The target is glycosyltransferase family protein 64 C3 from Arabidopsis thaliana: DPDPCDATNQREFQKLRSDQITVLINGYSEYRIPLLQTIVASYSSSSIVSSILVLWGNPSTPDQLLDQLYQNLTQYSPGSASISLIQQSSSSLNARFLPRSSVDTRAVLICDDDVEIDQRSLEFAFSVWKSNPDRLVGTFVRSHGFDLQGKEWIYTVHPDKYSIVLTKFMMMKQDYLFEYSCKGGVEMEEMRMIVDQMRNCEDILMNFVAADRLRAGPIMVGAERVRDWGDARNEEVEERVRDVGLSSRRVEHRKRRGNCIREFHRVMGKMPLMYSYGKVVNSVGEQGLCRKAGKLVFCDRD

The starting binder is a nanobody: QVQLQESGGGLVQPGGSLRLSCAASGFTFSDYWMSWVRQAPGEGREWVSDISYSGGYTYYADSVKGRFTIARDNVKNTLYLLMDSLKSDDTAVYYCARELYYDSSGEGYFDYWGQGTQVTVSS

Modelled complex:
């Protein structure tokens, strides 16, 4: 394997494709393979997708099963996107962000194996990203916050602002892969080790990297259709829910991710996350309500 | 082949103590977070506690915090749950579970479970 951090292997931004994206999608569970196949097939049908790299992180998976997965991915995925299955050298969540010489697009889409958005929304997200290439662009957002009572940083949801894009759907400049994996010296090494210790929070760390570099928050985009099998609150996930005590686990999970934020803040000595406000949507004609002829209708509508 | 075998359950009076053990084999134990999950009669499963693979981080459900202690011995490949100040509400089958990984929505997944050990707290 080539050294992913050998800077001579990085391609100049101007020579990378500007009209398409590369999808990087994690696979871990043999159990989720049918869902992974569905998501790959869906994204491969979009003309803006140049290639899809399935990053397989479970070292226990038999080679025969991986061979079958690759055959299925290529056989059942329409379109011209190239599809690769990459057996990762470790189960570390940090490995999803390794730079790869096969990425020939300016943008990458980081996504999970249990979330899908529709093609029009994918294309819209790419349009928003092209206008904002240094920002993280995604459909699922969360926030950091400061809990005054506990005097500590927390992971939370605010109704009107956000600072964190989730890897459920995270579009970004491919350079961030190198920034995350290869730069930042001993501070980044320690923070990547925290991700490994926690088996969590690589998405939060990427948001720290982007916010620190850019000094700006991410961008939330709307999606027309979302299928999210990873959220047990959705009807589609009943078959995959293994633990009916999920509500008690959800509170613990937020505390665990809050601990990641506090640890990253401690290591960096600052809080680079910045709030963003508002969601970019693919709609022009809905601008508040006006009274016309005794009725409330959308303003500025013919 | 992954195997998890719980032991140490039994009948105990309120206020009493028990130590549960879970022997792990068939995988590199020190590479995984481990959890205790319990199920009371007629109830769904309830997450109880997690421990990181080095033991440096521990987390507890609010219902057991301060009374239960999770621990692991990576040399003996054994997970423990020390239960103090037991209450009738703690009556359940207790399972040892191996954590697969967390997704970004906060839903944890367990890919292997033990057979369970019964804990009964009764006056």
């Amino acid at each position: 394997d080539p050294d992913p951090c050998d800077a001579t292997n990085q391609r100049e931004f101007q020579k990378l494709r500007s009209d398409q994206i590369t999808v990087l999608i994690n696979g871990y569970s043999e159990y989720r393979i049918p869902l992974l196949q569905t998501i790959v097939a869906s994204y491969s049908s979009s003309s803006i997708v140049s290639s899809i790299l399935v990053l397989w992180g479970n070292p226990s998976t038999p080679d025969q099963l991986l061979d079958q997965l690759y055959q299925n991915l290529t056989q059942y995925s329409p379109g011209s996107a190239s599809i690769s299955l990459i057996q990762q050298s470790s189960s570390s969540l940090n490995a999803r962000f390794l730079p790869r010489s096969s990425v020939d697009t300016r943008a990458v889409l980081i996504c999970d194996d249990d979330v899908e958005i529709d093609q029009r929304s994918l294309e819209f997200a790419f349009s928003v990203w092209k206008s904002n290439p240094d920002r993280l662009v995604g459909t699922f957002v969360r926030s950091h916050g400061f809990d005054l009572q506990g005097k500590e940083w927390i992971y939370t949801v605010h109704p009107d602002k956000y600072s964190i894009v989730l890897t459920k759907f995270m579009m970004m400049k491919q350079d961030y892969l190198f920034e995350y994996s290869c730069k930042g010296g001993v501070e980044m090494e320690e923070m990547r080790m925290i991700v490994d210790q926690m088996r969590n929070c690589e998405d939060i760390l990427m948001n720290f990297v982007a916010a620190d570099r850019l000094r700006a928050g991410p961008i939330m985009v709307g999606a027309e259709r979302v299928r999210d099998w990873g959220d047990a609150r959705n009807e589609e996930v009943e078959e995959r829910v293994r633990d009916v005590g999920l509500s008690s686990r959800r509170v613990e999970h937020r505390k665990r991710r809050g601990n990641c934020i506090r640890e990253f803040h401690r290591v960096m000595g600052k809080m680079p996350l910045m709030y963003s406000y508002g969601k970019v949507v693919n709609s022009v004609g809905e601008q508040g309500l006006c009274r016309k002829a005794g009725k409330l209708v959308f303003c500025d509508r013919d | 082949q992954v195997q998890l075998q719980e032991s140490g359950g039994g009948l105990v009076q309120p206020g009493g103590s028990l130590r549960l053990s879970c022997a792990a084999s068939g995988f590199t134990f020190s590479d995984y977070w481990m959890s205790w999950v319990r199920q009371a009669p007629g109830e769904g499963r309830e997450w109880v506690s997690d421990i990181s693979y080095s033991g440096g981080y521990t987390y507890y459900a609010d219902s057991v915090k301060g009374r239960f202690t999770i621990a692991r011995d990576n040399v003996k490949n054994t997970l423990y749950l020390l239960m103090d100040s037991l209450k009738s509400d703690d009556t359940a089958v207790y399972y040892c579970a191996r954590e697969l990984y967390y997704d970004s929505s906060g839903e944890g997944y367990f890919d292997y479970w033990g057979q369970g050990t019964q804990v009964t707290v009764s006056s």

The site mixes helices and loops, with charged target residues such as Arg199, Glu202, Glu252 and Arg256 alongside the greasier Tyr28, Leu93 and Met198. Numbering runs sequentially along each chain, without an antibody scheme. Every structure and effect on binding here comes from computation, not experiment. Each mutant is built on the template, the best design so far.

Problem: With tryptophan in place of Tyr53 in CDR2, does the nanobody bind more or less avidly?

Solution: Far more avidly, the prediction says. The starting nanobody cannot be placed reliably on the target, whereas Trp53 rests against the target's Gln197 and Met198, perhaps giving it a foothold. This mutant becomes the template.

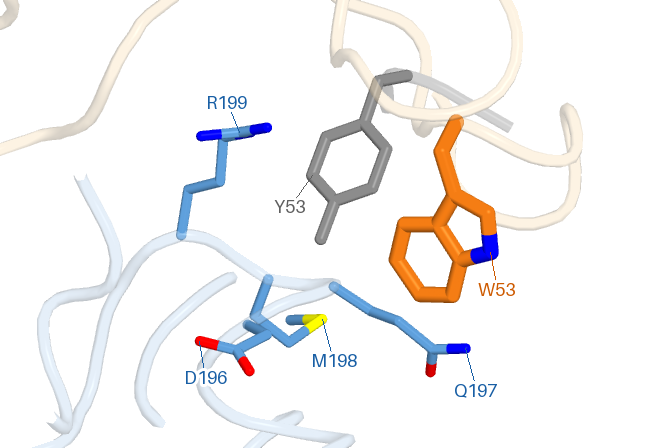
Tryptophan (orange) replaces Tyr53 (gray), with target residues Asp196 to Arg199 in blue. Dashes in these pictures mark polar contacts in a single prediction; only those that persist from model to model count as bonds in the text.

Problem: How do glycine in place of Trp53 and tyrosine in place of CDR3's Glu107 change affinity?

Solution: Predicted affinity hardly moves. Gly53 gives up the ring's contacts. Tyr107 keeps glutamate's hydrogen bond to the target's Ala232 backbone, adds one to Asp231 and reaches Val241 and Leu246. Those extra contacts bring no net gain, and the template stays.

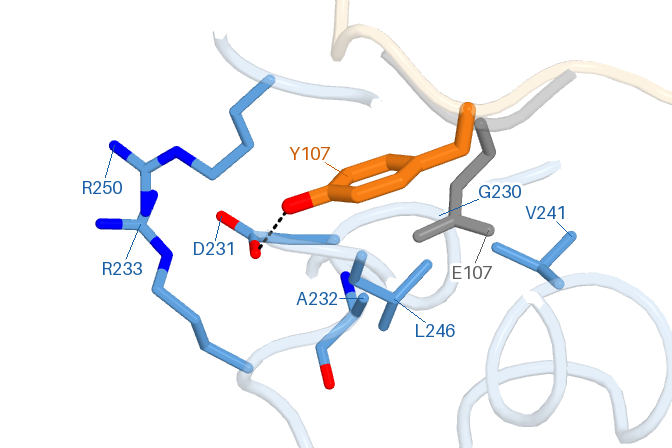
Tyrosine replaces Glu107, shown with target Asp231, Ala232, Val241 and Leu246.

Problem: Is binding lost with glycine in place of Trp53 and glutamine in place of Glu107?

Solution: No, it is predicted to hold about level. Position 53 again lets go, and Gln107 trades the target's Gly230 and Ala232 for Gly245. The pair cannot tell us what either swap does alone, and neither is adopted.

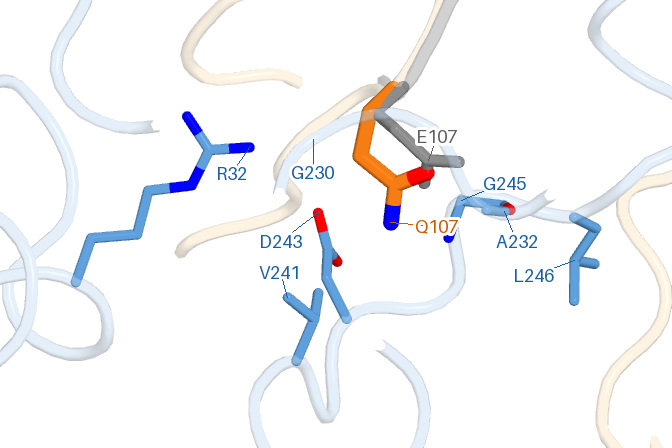
Glutamine replaces Glu107, shown with target Gly230, Ala232 and Gly245.

Problem: With only glycine in place of Trp53, does the nanobody bind more or less avidly?

Solution: More avidly, as modelled. Position 53 leaves the target's Gln197 and Met198, while binder Asp50 meets target Glu252, which hardly explains the gain. Since this swap helps alone, both Glu107 replacements probably cancelled its benefit. Gly53 joins the template.

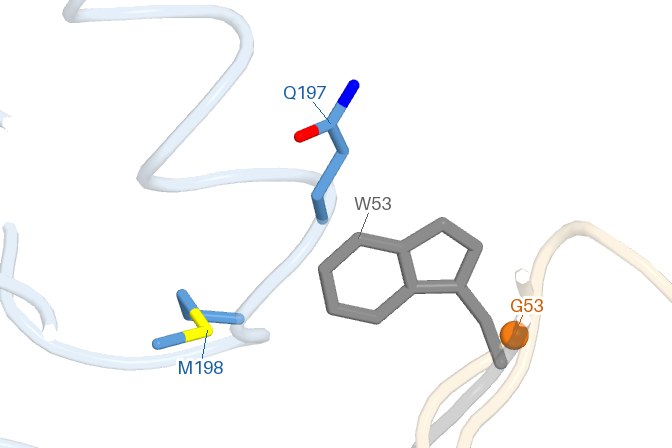
Glycine replaces Trp53, shown with target Gln197 and Met198.

Problem: How does glutamate in place of Tyr101 in CDR3 change affinity?

Solution: It lowers the computed affinity. Tyrosine lies against the target's Tyr28, Leu93 and Arg199; glutamate keeps only Arg199 and adds a salt bridge to Arg256. The nanobody shifts, and its Asp50 and Glu99 lose salt bridges to target Arg249. The new charge pair seems poor payment for these and the lost hydrophobic contact, so Tyr101 stays.

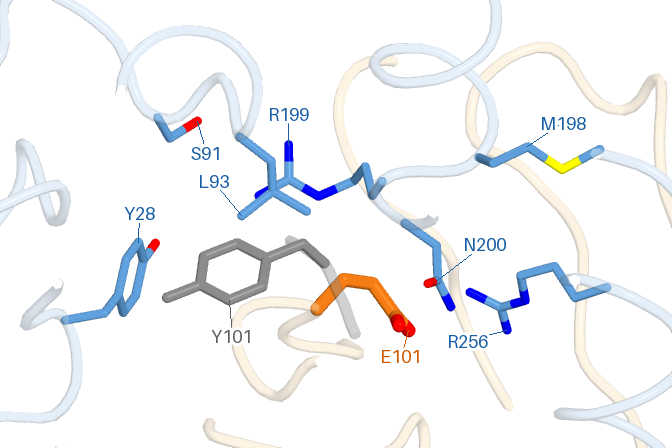
Glutamate replaces Tyr101, shown with target Tyr28, Leu93, Arg199 and Arg256.

Problem: Is binding lost with histidine in place of Tyr102 in CDR3?

Solution: No, modelled binding is preserved. Tyrosine hydrogen bonds to the target's Arg249 and Glu252, while the smaller histidine bonds to Arg256. As the nanobody resettles, its Arg45 and Trp47 form backbone hydrogen bonds with target Asp243 and Val244, which may compensate. The template is unchanged.

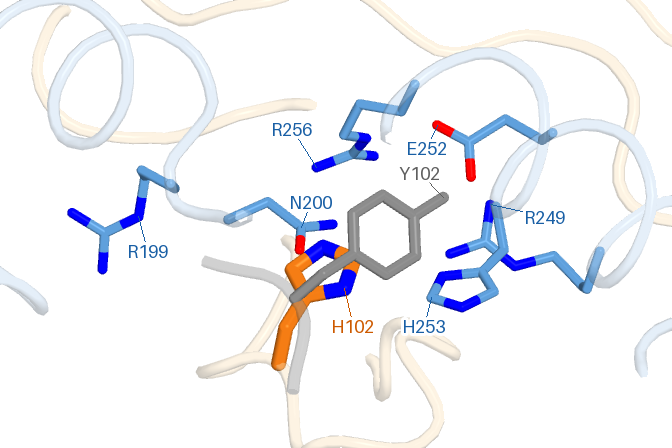
Histidine replaces Tyr102, shown with target Arg249, Glu252 and Arg256.

Problem: With proline in place of Gly108 in CDR3, does the nanobody bind more or less avidly?

Solution: Probably less avidly, though the prediction is uncertain. Proline presses on the target's Arg249, which glycine only grazes, but the binder moves and loses hydrogen bonds to target Ser248 and Asp112. Proline's rigid backbone may suit this loop poorly, and the swap is dropped.

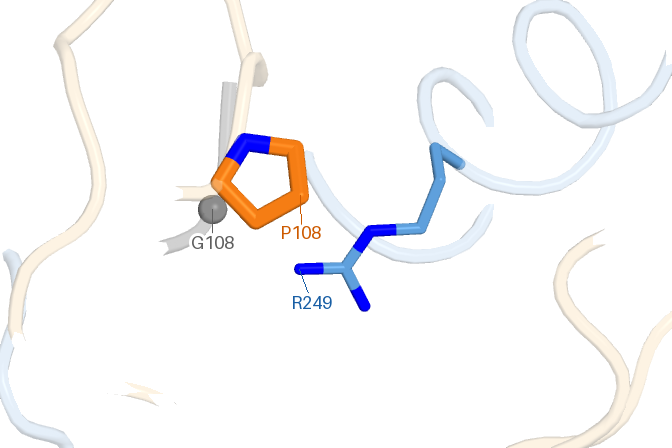
Proline replaces Gly108, shown with target Arg249.

Problem: How does tyrosine in place of Phe110 in CDR3 change affinity?

Solution: Expected affinity is about the same. The ring stays against the target's Arg249, gains a hydrogen bond to it and also reaches Leu246. The pose changes, however, and binder Leu100 parts from target Tyr28, one of several losses that may offset this. Phe110 remains.

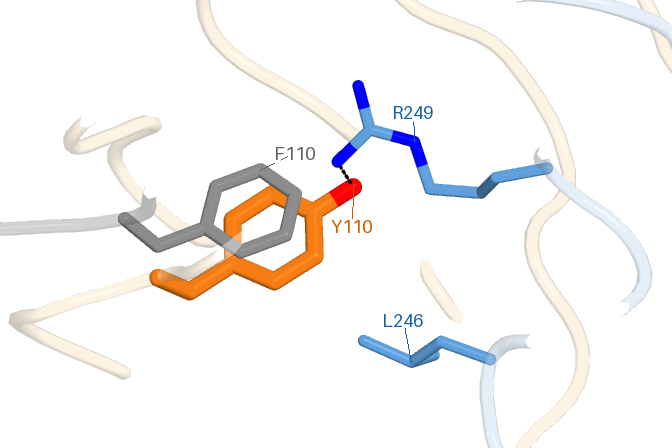
Tyrosine replaces Phe110, shown with target Leu246 and Arg249.

Problem: Is binding lost with leucine in place of Tyr101?

Solution: No, a slight gain is predicted. Leucine keeps the target's Tyr28 and Arg199 and exchanges Leu93 for Ser91. In the adjusted pose, binder Tyr102 hydrogen bonds to target Asn26. Set beside the glutamate result, this suggests that position 101 prefers a hydrophobic side chain but needs no ring. Leu101 enters the template.

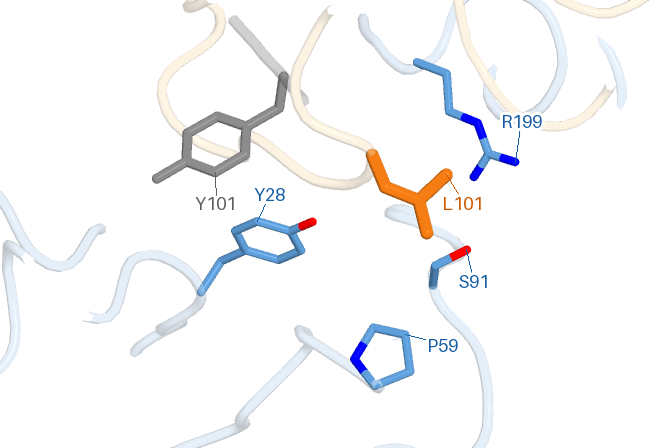
Leucine replaces Tyr101, shown with target Tyr28, Ser91 and Arg199 and the old binder laid onto the new pose.

Problem: With tyrosine in place of Leu101, aspartate in place of Glu107 and alanine in place of Gly108, does the nanobody bind more or less avidly?

Solution: Less avidly, by the computation. Of leucine's target partners, Tyr101 retains only Tyr28. Asp107 forms a salt bridge with target Arg32, while Ala108 touches target Arg249 without glycine's backbone hydrogen bond. The binder shifts and sheds hydrogen bonds to target Met198, Ser248 and Lys255. The blame may be shared, and the template stands.

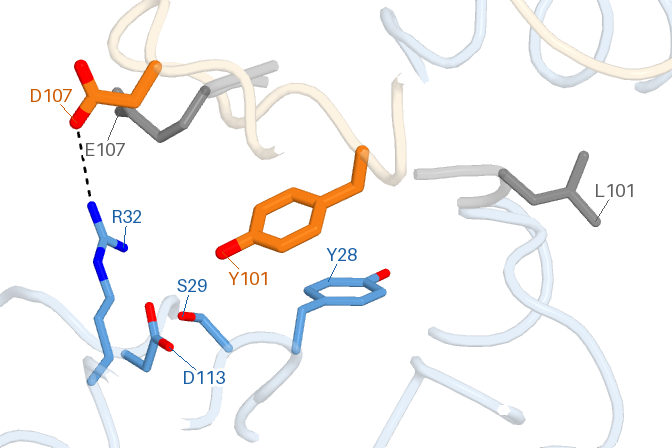
Tyrosine replaces Leu101 and aspartate replaces Glu107, shown with target Tyr28 and Arg32 and the old binder laid onto the new pose.

Problem: How do phenylalanine in place of Tyr59 in CDR2, with glycine in place of Ser104 and lysine in place of Gly106 in CDR3, change affinity?

Solution: They raise predicted affinity greatly. Where Gly106 offers a backbone hydrogen bond to the target's His253, lysine's long chain lies along Leu93 and Asn200, hydrogen bonds to Thr167 and pairs with acidic Glu202, despite the positive Arg96 nearby. Gly104 trades serine's hydrogen bond with target Asp112 for a backbone bond to Arg96. Phe59 loses tyrosine's hydrogen bond to target Asn259 but gains hydrophobic contact with Met198. The lysine is a tempting explanation, but no mutant isolates it. All three swaps are carried forward.

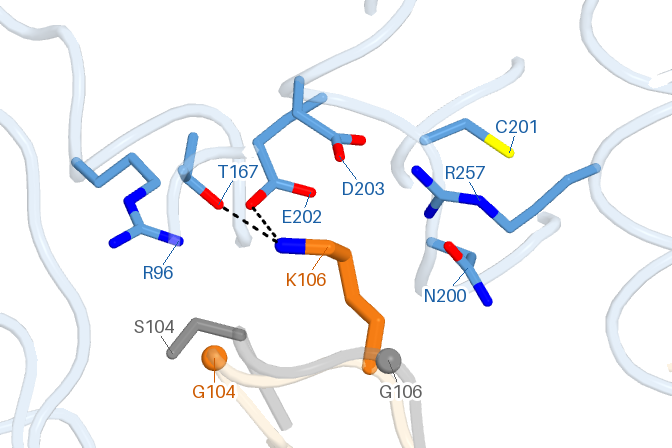
Lysine replaces Gly106 and glycine replaces Ser104, shown with target Arg96, Thr167, Asn200 and Glu202.

Problem: Is binding lost with glycine in place of Asp103, aspartate in place of Ser105 and histidine in place of Tyr112, all in CDR3?

Solution: Yes, modelled binding declines. Position 103 only brushes the target and position 112 has no lasting contact, before or after. Asp105, unlike the loosely engaged serine, forms salt bridges with target Arg142 and Arg257. But the pose moves, pulling binder Leu101 off target Ser91 and binder Tyr102 off target Asn26 and Gly57, which may cost more than the bridges earn. The swaps are discarded.

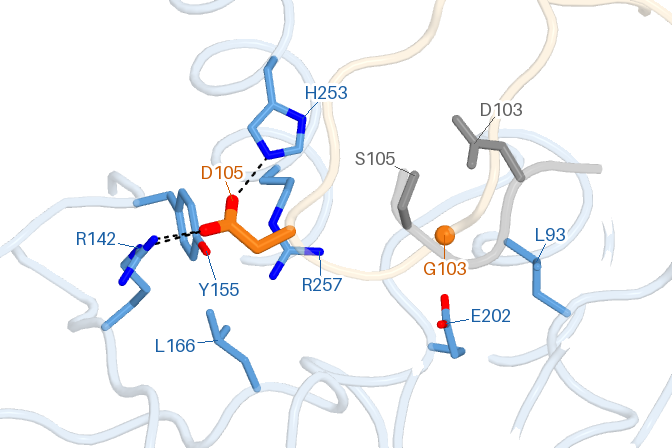
Aspartate replaces Ser105 and glycine replaces Asp103, shown with target Leu93, Arg142, Tyr155 and Arg257 and the old binder laid onto the new pose.

Problem: With alanine in place of Trp33 in CDR1, does the nanobody bind more or less avidly?

Solution: Far less avidly, the prediction says. Tryptophan hydrogen bonds to the target's backbone at Gln197 and Met198 and nestles against Met198, Arg199 and Arg256. A methyl group offers neither that surface nor a hydrogen bond donor, and the mutant has no dependable pose. Trp33 looks like an anchor and is kept.

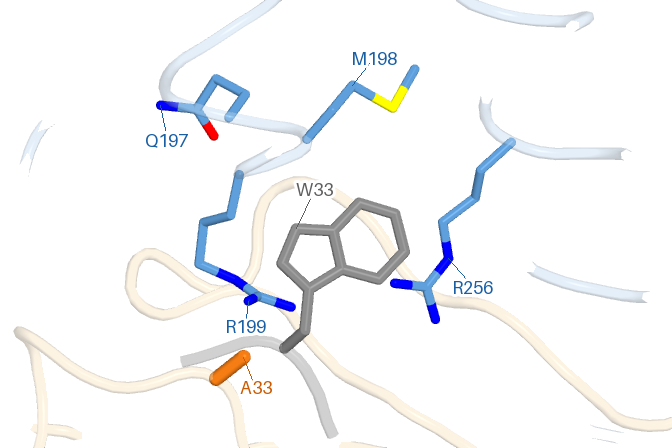
Alanine replaces Trp33, shown with target Gln197, Met198, Arg199 and Arg256.

Problem: How do asparagine in place of CDR2's Asp50, leucine in place of Tyr102 and lysine in place of Glu107 change affinity?

Solution: Computed affinity stays roughly level. Asn50 turns a like-charge encounter with the target's Glu252 into a hydrogen bond but forfeits a salt bridge to Arg256. Leu102 keeps much of tyrosine's packing without its hydrogen bonds to target Asn26 and Gln88. Lys107 pairs with target Asp114 and Asp228, where glutamate scarcely makes contact. Gains and losses appear to balance, and the template holds.

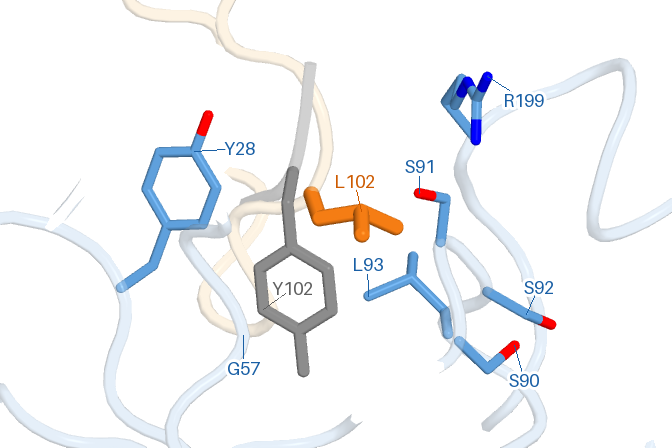
Leucine replaces Tyr102, shown with target Tyr28, Ser91, Ser92 and Leu93.

The best design overall carries Gly53, Phe59, Leu101, Gly104 and Lys106, has a confidently modelled interface and is predicted to bind far better than the start: QVQLQESGGGLVQPGGSLRLSCAASGFTFSDYWMSWVRQAPGEGREWVSDISGSGGYTFYADSVKGRFTIARDNVKNTLYLLMDSLKSDDTAVYYCARELLYDGSKEGYFDYWGQGTQVTVSS

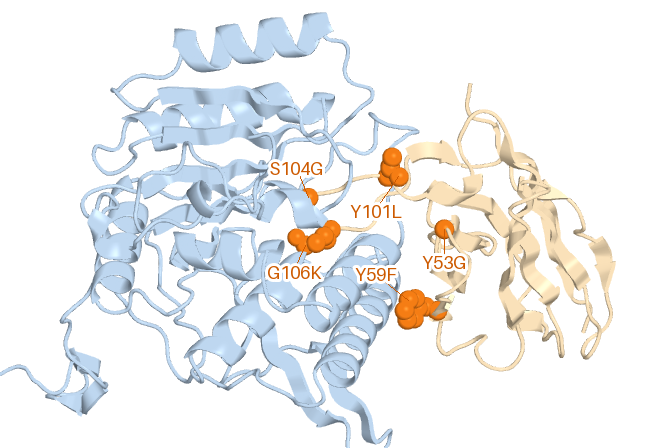
The final complex, with the target pale blue, the binder pale orange and side chains that differ from the start as orange spheres.

Against this target, the predictions favor tryptophan at binder position 33, covering target Met198 and bonding to the backbone there. They favor glycine at 53 and a hydrophobic side chain at 101, while the binder's Tyr102 spans target Tyr28 and Ser91 to Leu93, though other residues seem tolerable in its place. Phe59, Gly104 and Lys106 are favored as a set, putting a ring against target Met198 and a positive charge beside target Glu202. Around them, the binder's acidic Asp50, Asp62 and Glu99 meet target Lys255 or Arg256, and its aromatic Phe110 and Trp113 cover target Val244.

The predictions argue against alanine at binder position 33, glutamate at 101 and probably proline at 108. They also caution against chasing salt bridges: the mutants that add an acidic side chain, gain a bridge and shift the pose all end up with weaker predicted binding.